Target, a DUF4065 domain-containing protein from Bacteroidota: MYNPIDIANYFLKKYGDKSEITPMKLVKLVYIAHGWYLGISDKALIDENPEAWKYGPVIPRVYHHFKDYGRKAITINYFPNDPDDNLPEKIKTFLDKIWQVYGKFSAIQLSAKTHEIGTPWYITWSKLIQNNNMKRKTGFGIFSSQIPDNIIKEYYKKKVAINKVESKSS

Starting nanobody, numbered sequentially along its chain: QVQLVETGGGLVQPGGSLRLSCTASGFTYVFYIMTWYRQAPGKQRELVAVINFFGDKINYTDSVRGRFTISRDNTKNMVYLQMNSLKPEDTAVYYCNVYGSDSWGQGTQVTVSS

Predicted complex (target, then binder):
Amino acid sequence: MYNPIDIANYFLKKYGDKSEITPMKLVKLVYIAHGWYLGISDKALIDENPEAWKYGPVIPRVYHHFKDYGRKAITINYFPNDPDDNLPEKIKTFLDKIWQVYGKFSAIQLSAKTHEIGTPWYITWSKLIQNNNMKRKTGFGIFSSQIPDNIIKEYYKKKVAINKVESKSS
Amino acid sequence: QVQLVETGGGLVQPGGSLRLSCTASGFTYVFYIMTWYRQAPGKQRELVAVINFFGDKINYTDSVRGRFTISRDNTKNMVYLQMNSLKPEDTAVYYCNVYGSDSWGQGTQVTVSS
């Protein structure tokens, strides 16, 4: 497992000069990378659980680290500790594939993709709403906003296997 | 549209070795599982080997375990099947395939005979 900031800084260092990367886009990219890694390897990529927030899944450490940029592109001119030196080549190749697929989407598009019906966010968010209703009736309701890794893993395992649904004919 | 190109087949004596290569392109999957199948004359296509995207989850059919090695290089978009200690029973057309895909390449012929 890796610090989610190191994953975020890899995207920023390699691709930040070529494309606008806002805090929201960066958060979604790290989340999506974590999801695919879980689905492929059954192992967590990052050492932090994603959380279900109103507008989609969030990696809290990444959000809080970059939130001062607001909706503007993150501009980092200097990396005194090169994140490339902290990540194995296998992980860098994987993150490059994540960027190849998802780097073209806006923050709004990535947000939409990660909070549709049936996503790990949607399942978690629906339980949060139900628990708030139970808390009003009983005065008791204790549920984390964390999105469980097992739910994320099962969702992305389906994405690996969904190929046969798209390719019906020979 | 998935496009699959298999290469590296040929004629080899029993006990010999071949290395098959596969390129896969033109598909919408992000992180695909790759498979090798083979089809001997008059038989159904059978699974030979499977490798996940990272190459850390690998499985083989029993008849090739210990003789064949599947590997991949994601930087080149290449998948390989190293075939050692070849037997006449390994004679078949070999196909790579993206798991769950209905698309097939032409395959590459492997013939093991004296």
């Amino acid at each position: 497992m890796y610090n989610p900031i190191d994953i975020a800084n890899y995207f920023l260092k390699k691709y930040g000069d070529k494309s606008e990367i806002t805090p929201m886009k960066l958060v979604k990219l790290v989340y999506i990378a974590h999801g695919w890694y879980l689905g492929i390897s059954d192992k967590a990529l990052i050492d932090e659980n994603p959380e279900a927030w109103k507008y989609g899944p969030v990696i809290p450490r990444v959000y809080h680290h970059f939130k001062d940029y607001g909706r503007k592109a993150i501009t980092i001119n200097y990396f005194p500790n090169d994140p490339d030196d902290n990540l194995p080549e296998k992980i860098k190749t994987f993150l490059d594939k994540i960027w190849q697929v998802y780097g073209k989407f806006s923050a709004i598009q990535l947000s939409a993709k990660t909070h549709e019906i049936g996503t790990p966010w949607y399942i978690t968010w629906s339980k949060l709403i139900q628990n708030n209703n139970m808390k009003r009736k009983t005065g008791f309701g204790i549920f984390s906003s964390q999105i469980p890794d097992n739910i994320i893993k099962e969702y992305y395992k389906k994405k690996v296997a969904i190929n046969k649904v798209e390719s019906k004919s020979s | 549209q998935v496009q699959l190109v298999e290469t590296g087949g040929g004629l080899v004596q029993p006990g010999g070795s071949l290395r098959l290569s596969c390129t896969a392109s033109g598909f919408t999957y992000v992180f695909y599982i790759m498979t090798w199948y083979r089809q001997a004359p008059g038989k159904q296509r059978e699974l030979v080997a499977v490798i996940n995207f990272f190459g850390d989850k690998i499985n083989y059919t029993d008849s090739v375990r210990g003789r064949f090695t599947i590997s991949r290089d994601n930087t080149k978009n290449m998948v390989y099947l190293q075939m050692n200690s070849l037997k006449p029973e390994d004679t078949a057309v070999y196909y790579c395939n993206v798991y769950g895909s209905d698309s097939w390449g032409q395959g590459t012929q492997v013939t093991v005979s004296s």

None of these binders has been made or assayed, so every structure and binding effect is a prediction.

## Round 1: F54D

F54, in the binder's CDR2, lies against target residues Y37, I40, S41, K90 and F94. With aspartate there, predicted binding is weaker. The variant cannot be placed reliably on the target, probably because a short, charged side chain poorly replaces a ring on this largely nonpolar patch.

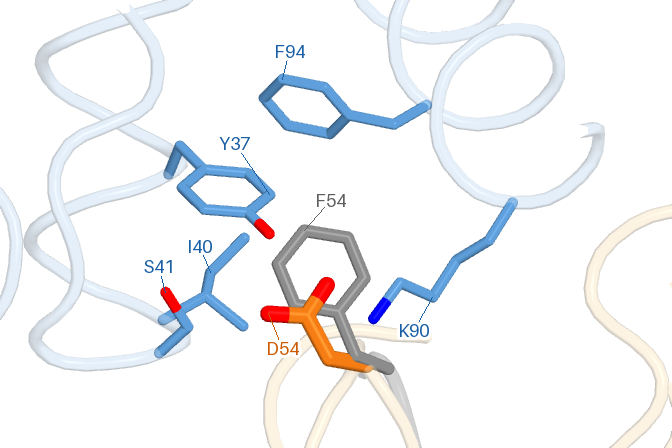
F54D overlaid on the earlier pose near target Y37, I40, S41, K90 and F94, with the old side chain gray, the new one orange and target residues blue. The close-ups each come from a single predicted structure, whose polar contacts are dashed; the discussion ignores those that don't recur across predictions.

## Round 2: Y29M

In CDR1, Y29 rests against the target's N163. Computed binding goes down with methionine, and no dependable binding geometry emerges. The contacts alone do not explain the drop.

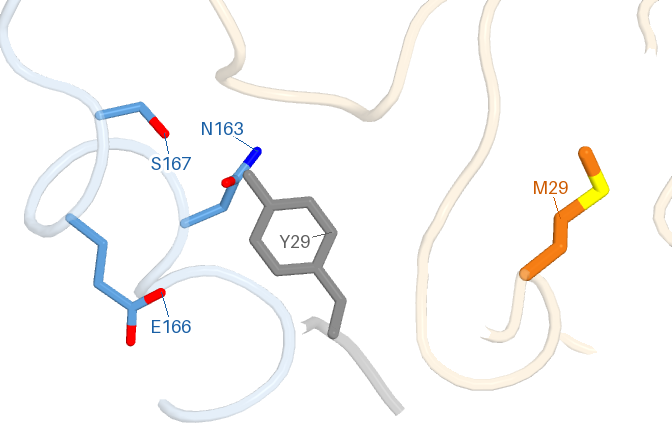
Y29M overlaid on the earlier pose, with target N163, E166 and S167.

## Round 3: D102Y

D102, in CDR3, has no lasting contact with the target. Tyrosine leaves predicted binding about the same, and the edit is not kept. The ring finds no consistent partner either, which suggests that this position lies outside the interface.

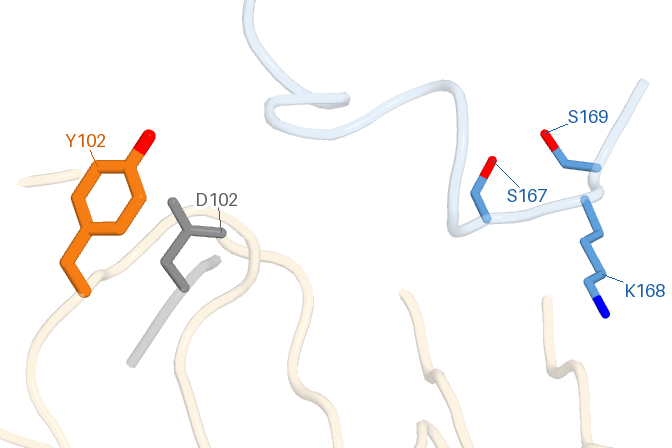
D102Y beside target S167, K168 and S169.

## Round 4: Y29D

Aspartate now replaces Y29, the tyrosine that meets target N163. Computed binding is essentially unchanged, so the parent sequence stands. D29 only grazes target W36, and the binder repositions: its F53 gains target F94, while its Y99 exchanges a backbone hydrogen bond to N163 for contact with K164. These changes may offset one another. The ring at 29 appears dispensable, though it is unclear why aspartate fares better than methionine.

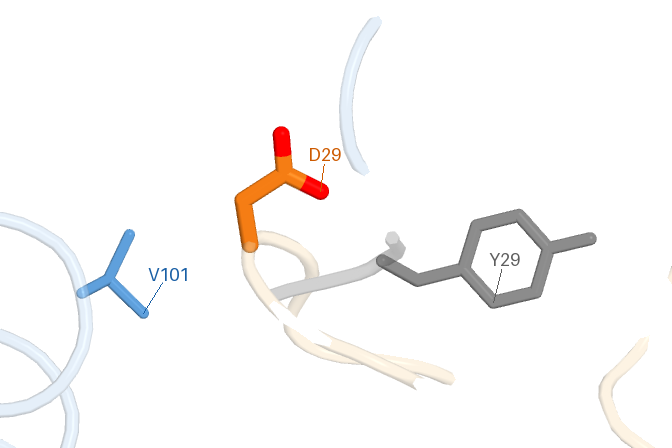
Y29D near target V101, with the old binder overlaid on the new pose.

## Round 5: T28N

T28, in CDR1, brushes the target's E166. The asparagine variant is predicted to bind about as well as the parent sequence and is set aside. N28 settles against target V165, but binder F53 loses target I40, plausibly an even trade.

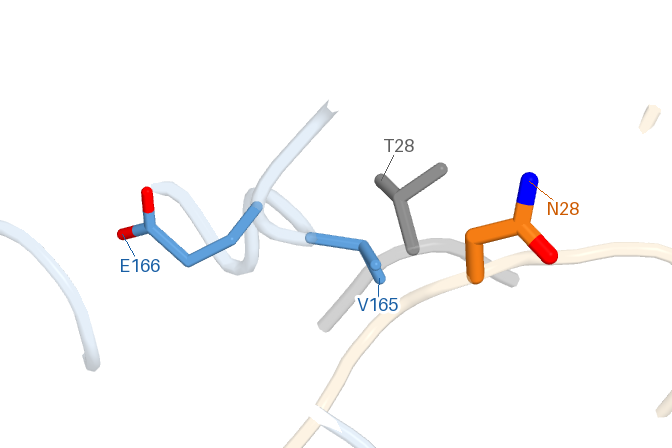
T28N with target V165 and E166.

## Round 6: V98N

V98, in CDR3, makes only marginal contact with target N163. Predicted binding is stronger with asparagine, and this variant becomes the parent sequence. N98 itself has no persistent partner on the target. The binder moves, however, bringing its Y29 against W36 and V101 and its F53 against F94, while Y99 loses its backbone hydrogen bond to N163. The benefit is probably indirect, arising from better seating of aromatic rings on nonpolar surface.

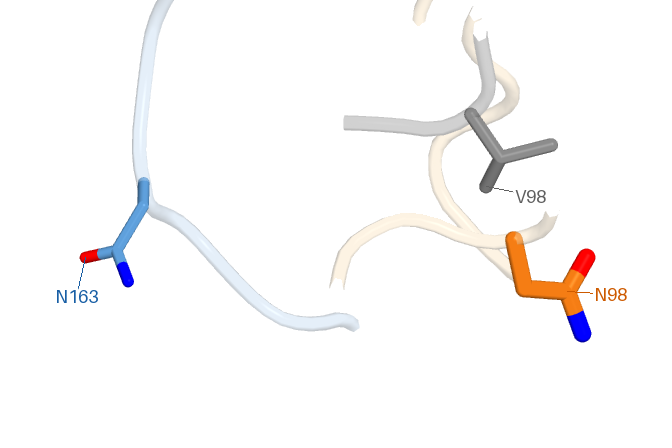
V98N next to target N163.

## Round 7: N52S

N52, in CDR2, hydrogen-bonds to the backbone of target I40 in the starting design but only skims that residue in the parent sequence. The serine variant is predicted to bind more weakly. S52 keeps no regular contact, and the binder's placement changes. The longer amide side chain may help position the loop carrying F53 and F54.

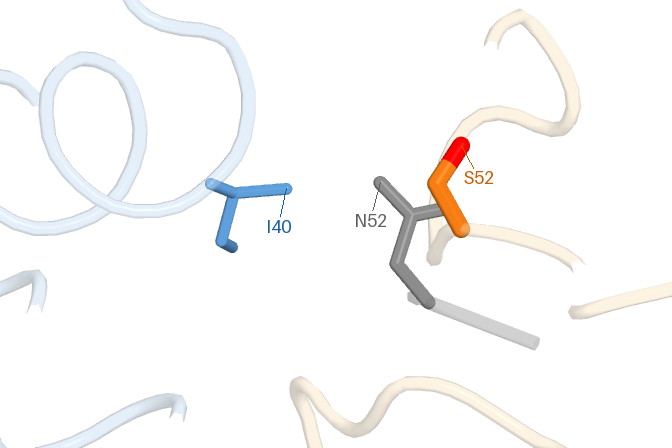
N52S next to target I40.

## Round 8: F31W, F53W and N59L

F31, in CDR1, nestles among target W36, I40, F94, K97 and I98. In CDR2, F53 meets target I40 and F94, while N59 has no consistent contact. With all three replaced, computed binding goes down sharply, and no credible complex is found. The larger tryptophans may overcrowd the nonpolar patch, but no single edit can be blamed.

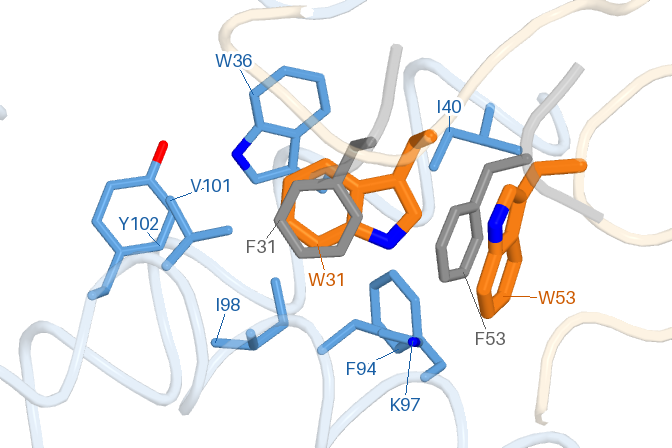
F31W and F53W with target W36, I40, F94, K97, I98, V101 and Y102.

## Round 9: Y32G

Y32, in CDR1, lightly contacts target K159 and V160. The glycine variant is predicted to bind more tightly and is carried forward. G32 remains just within reach of V160, and the binder reorients so that its F27 meets target V101 while its Y29 leaves W36 and V101. Removing a bulky side chain, or freeing the backbone, may let CDR1 settle more favorably.

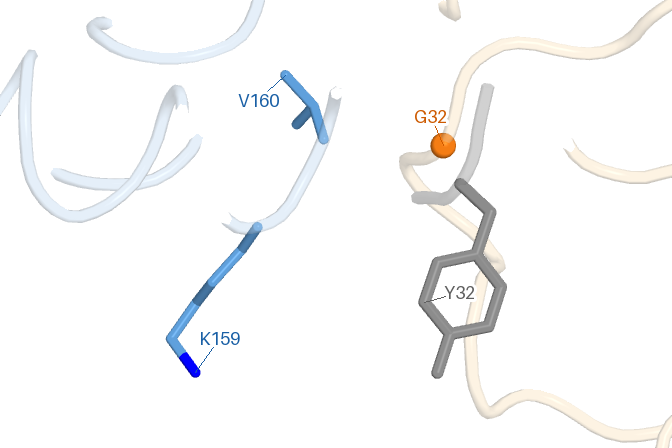
Y32G with target K159 and V160.

## Round 10: F31V

Binder F31 now contacts target V101 as well as W36, I40, F94, K97 and I98. Valine in its place makes predicted binding weaker. V31 retains only W36 and I40. As the binder adjusts, its F27 gains target K97, its F53 loses K97 and its Y29 loses I162. Valine is hydrophobic but seems too small to span the surface that phenylalanine covers.

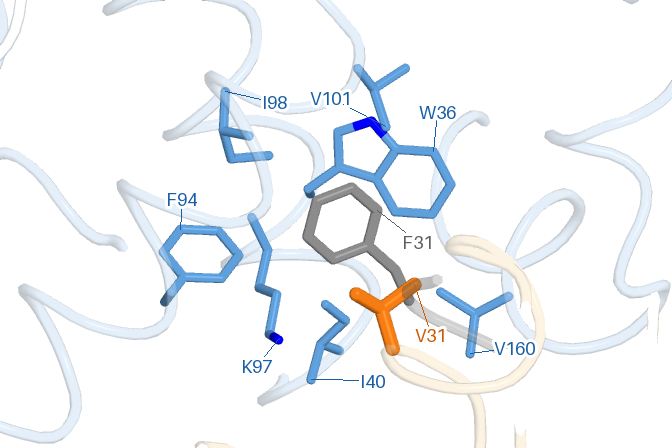
F31V with target W36, I40, F94, K97, I98, V101 and V160.

## Round 11: Y99F

Y99, in CDR3, sits at the fringe of target I162 and N163. Computed binding holds roughly steady with phenylalanine, and the edit is not adopted. F99 lies more firmly against N163, while binder Y29 loses target I162. The tyrosine hydroxyl appears to contribute little.

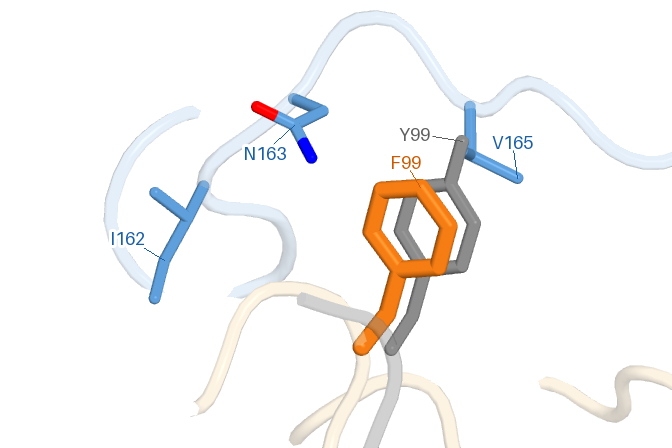
Y99F with target I162, N163 and V165.

## Round 12: F31W, G32M and K57Y

Binder F31 occupies the patch around target W36, I40 and F94, G32 grazes target V160, and K57 in CDR2 forms a salt bridge with target D42. The triple variant is predicted to bind far more weakly, and its position on the target is unresolved. Added bulk in CDR1 is a plausible cause, consistent with rounds 8 and 9. However, the salt-bridging lysine also goes, and the effects cannot be separated.

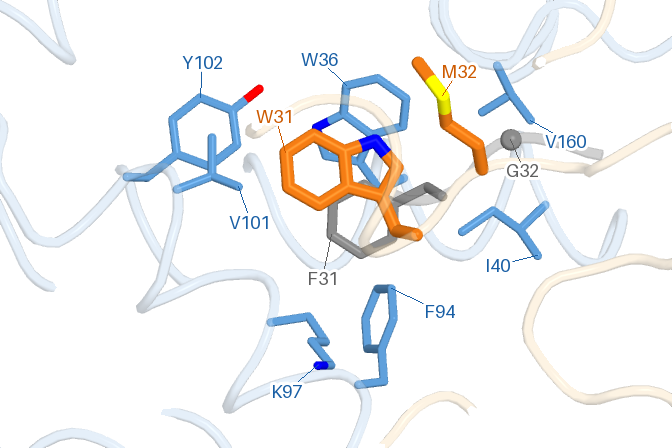
F31W and G32M with target W36, I40, F94, K97, V101, Y102 and V160.

## Round 13: F53M

In the parent sequence, F53 lies against target I40, F94 and K97. With methionine, computed binding goes down. M53 reaches the same residues. Elsewhere, binder T28 gains a backbone hydrogen bond to target N163, N98 also meets N163, and Y29 loses I162. A flat, rigid ring may fit this surface better than a flexible chain with the same neighbors.

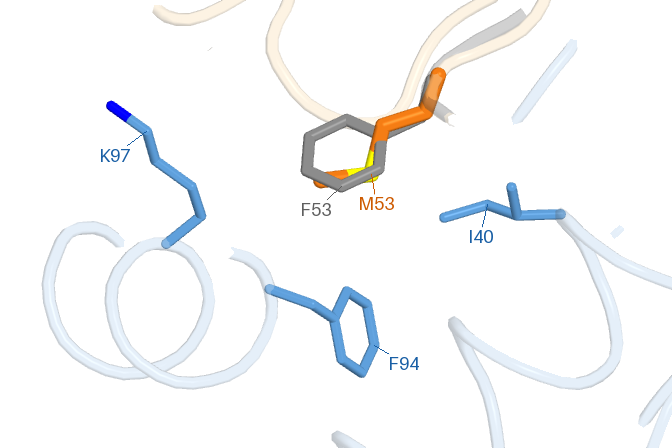
F53M with target I40, F94 and K97.

## Round 14: Y99Q

Y99, still in loose contact with target I162 and N163, is changed to glutamine. Predicted binding is stronger, and the edit joins the parent sequence. Q99 merely brushes target A161, so new contacts do not account for the gain. Since phenylalanine makes little difference, this edge position may prefer a flexible polar side chain to a ring.

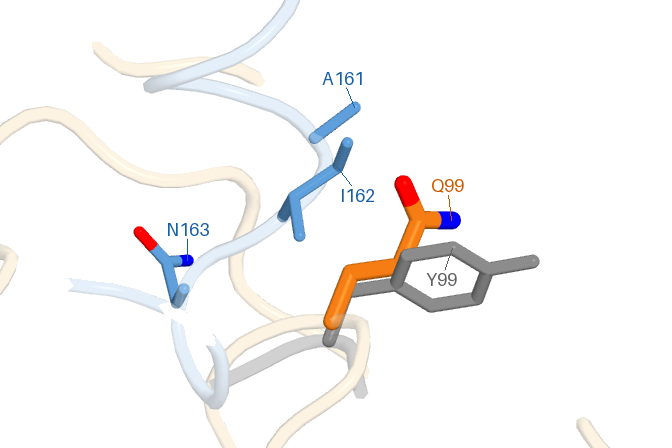
Y99Q with target A161, I162 and N163.

## Round 15: F27L, I33R and K57S

In CDR1, F27 rests against target Q100 and I33 against target V160, while K57 in CDR2 pairs with target D42. Together, the three edits make computed binding go up, and all are kept. L27 contacts both Q100 and V101, R33 only skims V160, and S57 has no lasting partner. Leucine may fit its site better, though no edit is isolated. The salt bridge is evidently not essential in this combination.

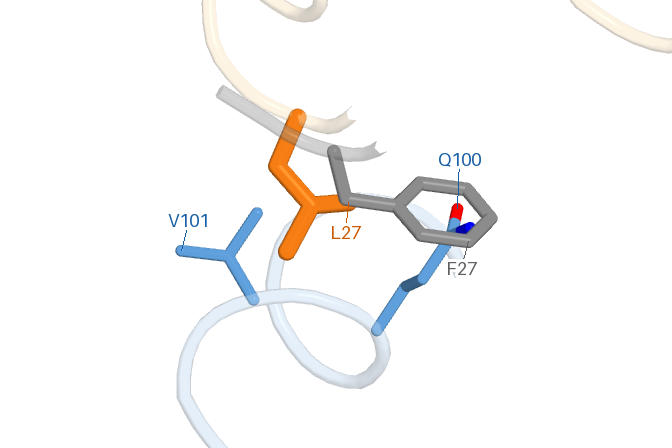
F27L with target Q100 and V101.

## The resulting design

The best design overall carries F27L, Y32G, I33R, K57S, V98N and Y99Q: QVQLVETGGGLVQPGGSLRLSCTASGLTYVFGRMTWYRQAPGKQRELVAVINFFGDSINYTDSVRGRFTISRDNTKNMVYLQMNSLKPEDTAVYYCNNQGSDSWGQGTQVTVSS

It is predicted to bind far more tightly than the starting nanobody, with moderate confidence in the modelled interface.

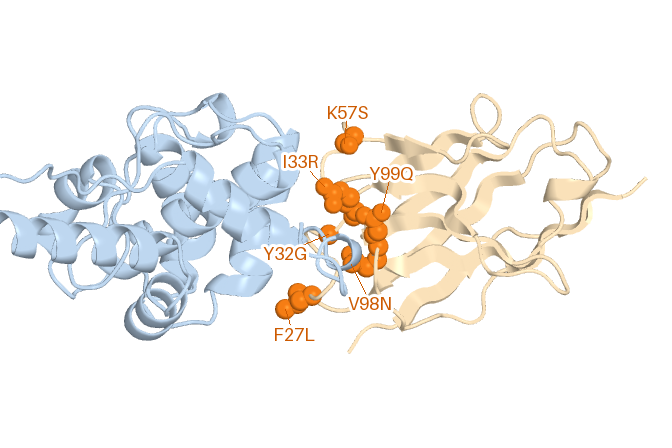
The final complex, with the target pale blue, the binder pale orange and side chains that differ from the start as orange spheres.

## What the predictions favor

The predictions favor covering the target's helical, largely nonpolar surface around W36, Y37, I40, F94 and I98 with phenylalanines at binder positions 31, 53 and 54. Around this core, binder L27 meets target Q100 and V101, and V30 meets K97. The framework also takes part, although untested by edits: T75 rests against target T93, and N77 and the backbone of N74 hydrogen-bond to target K97.

At the margins, the predictions favor glycine at binder position 32, asparagine at 52 and 98, and glutamine at 99, probably more for how they let the loops sit than for direct contacts. They disfavor aspartate at 54, valine at 31, serine at 52 and methionine at 29 or 53. Tryptophan at 31 or 53 also warrants caution, though it appears only alongside other edits.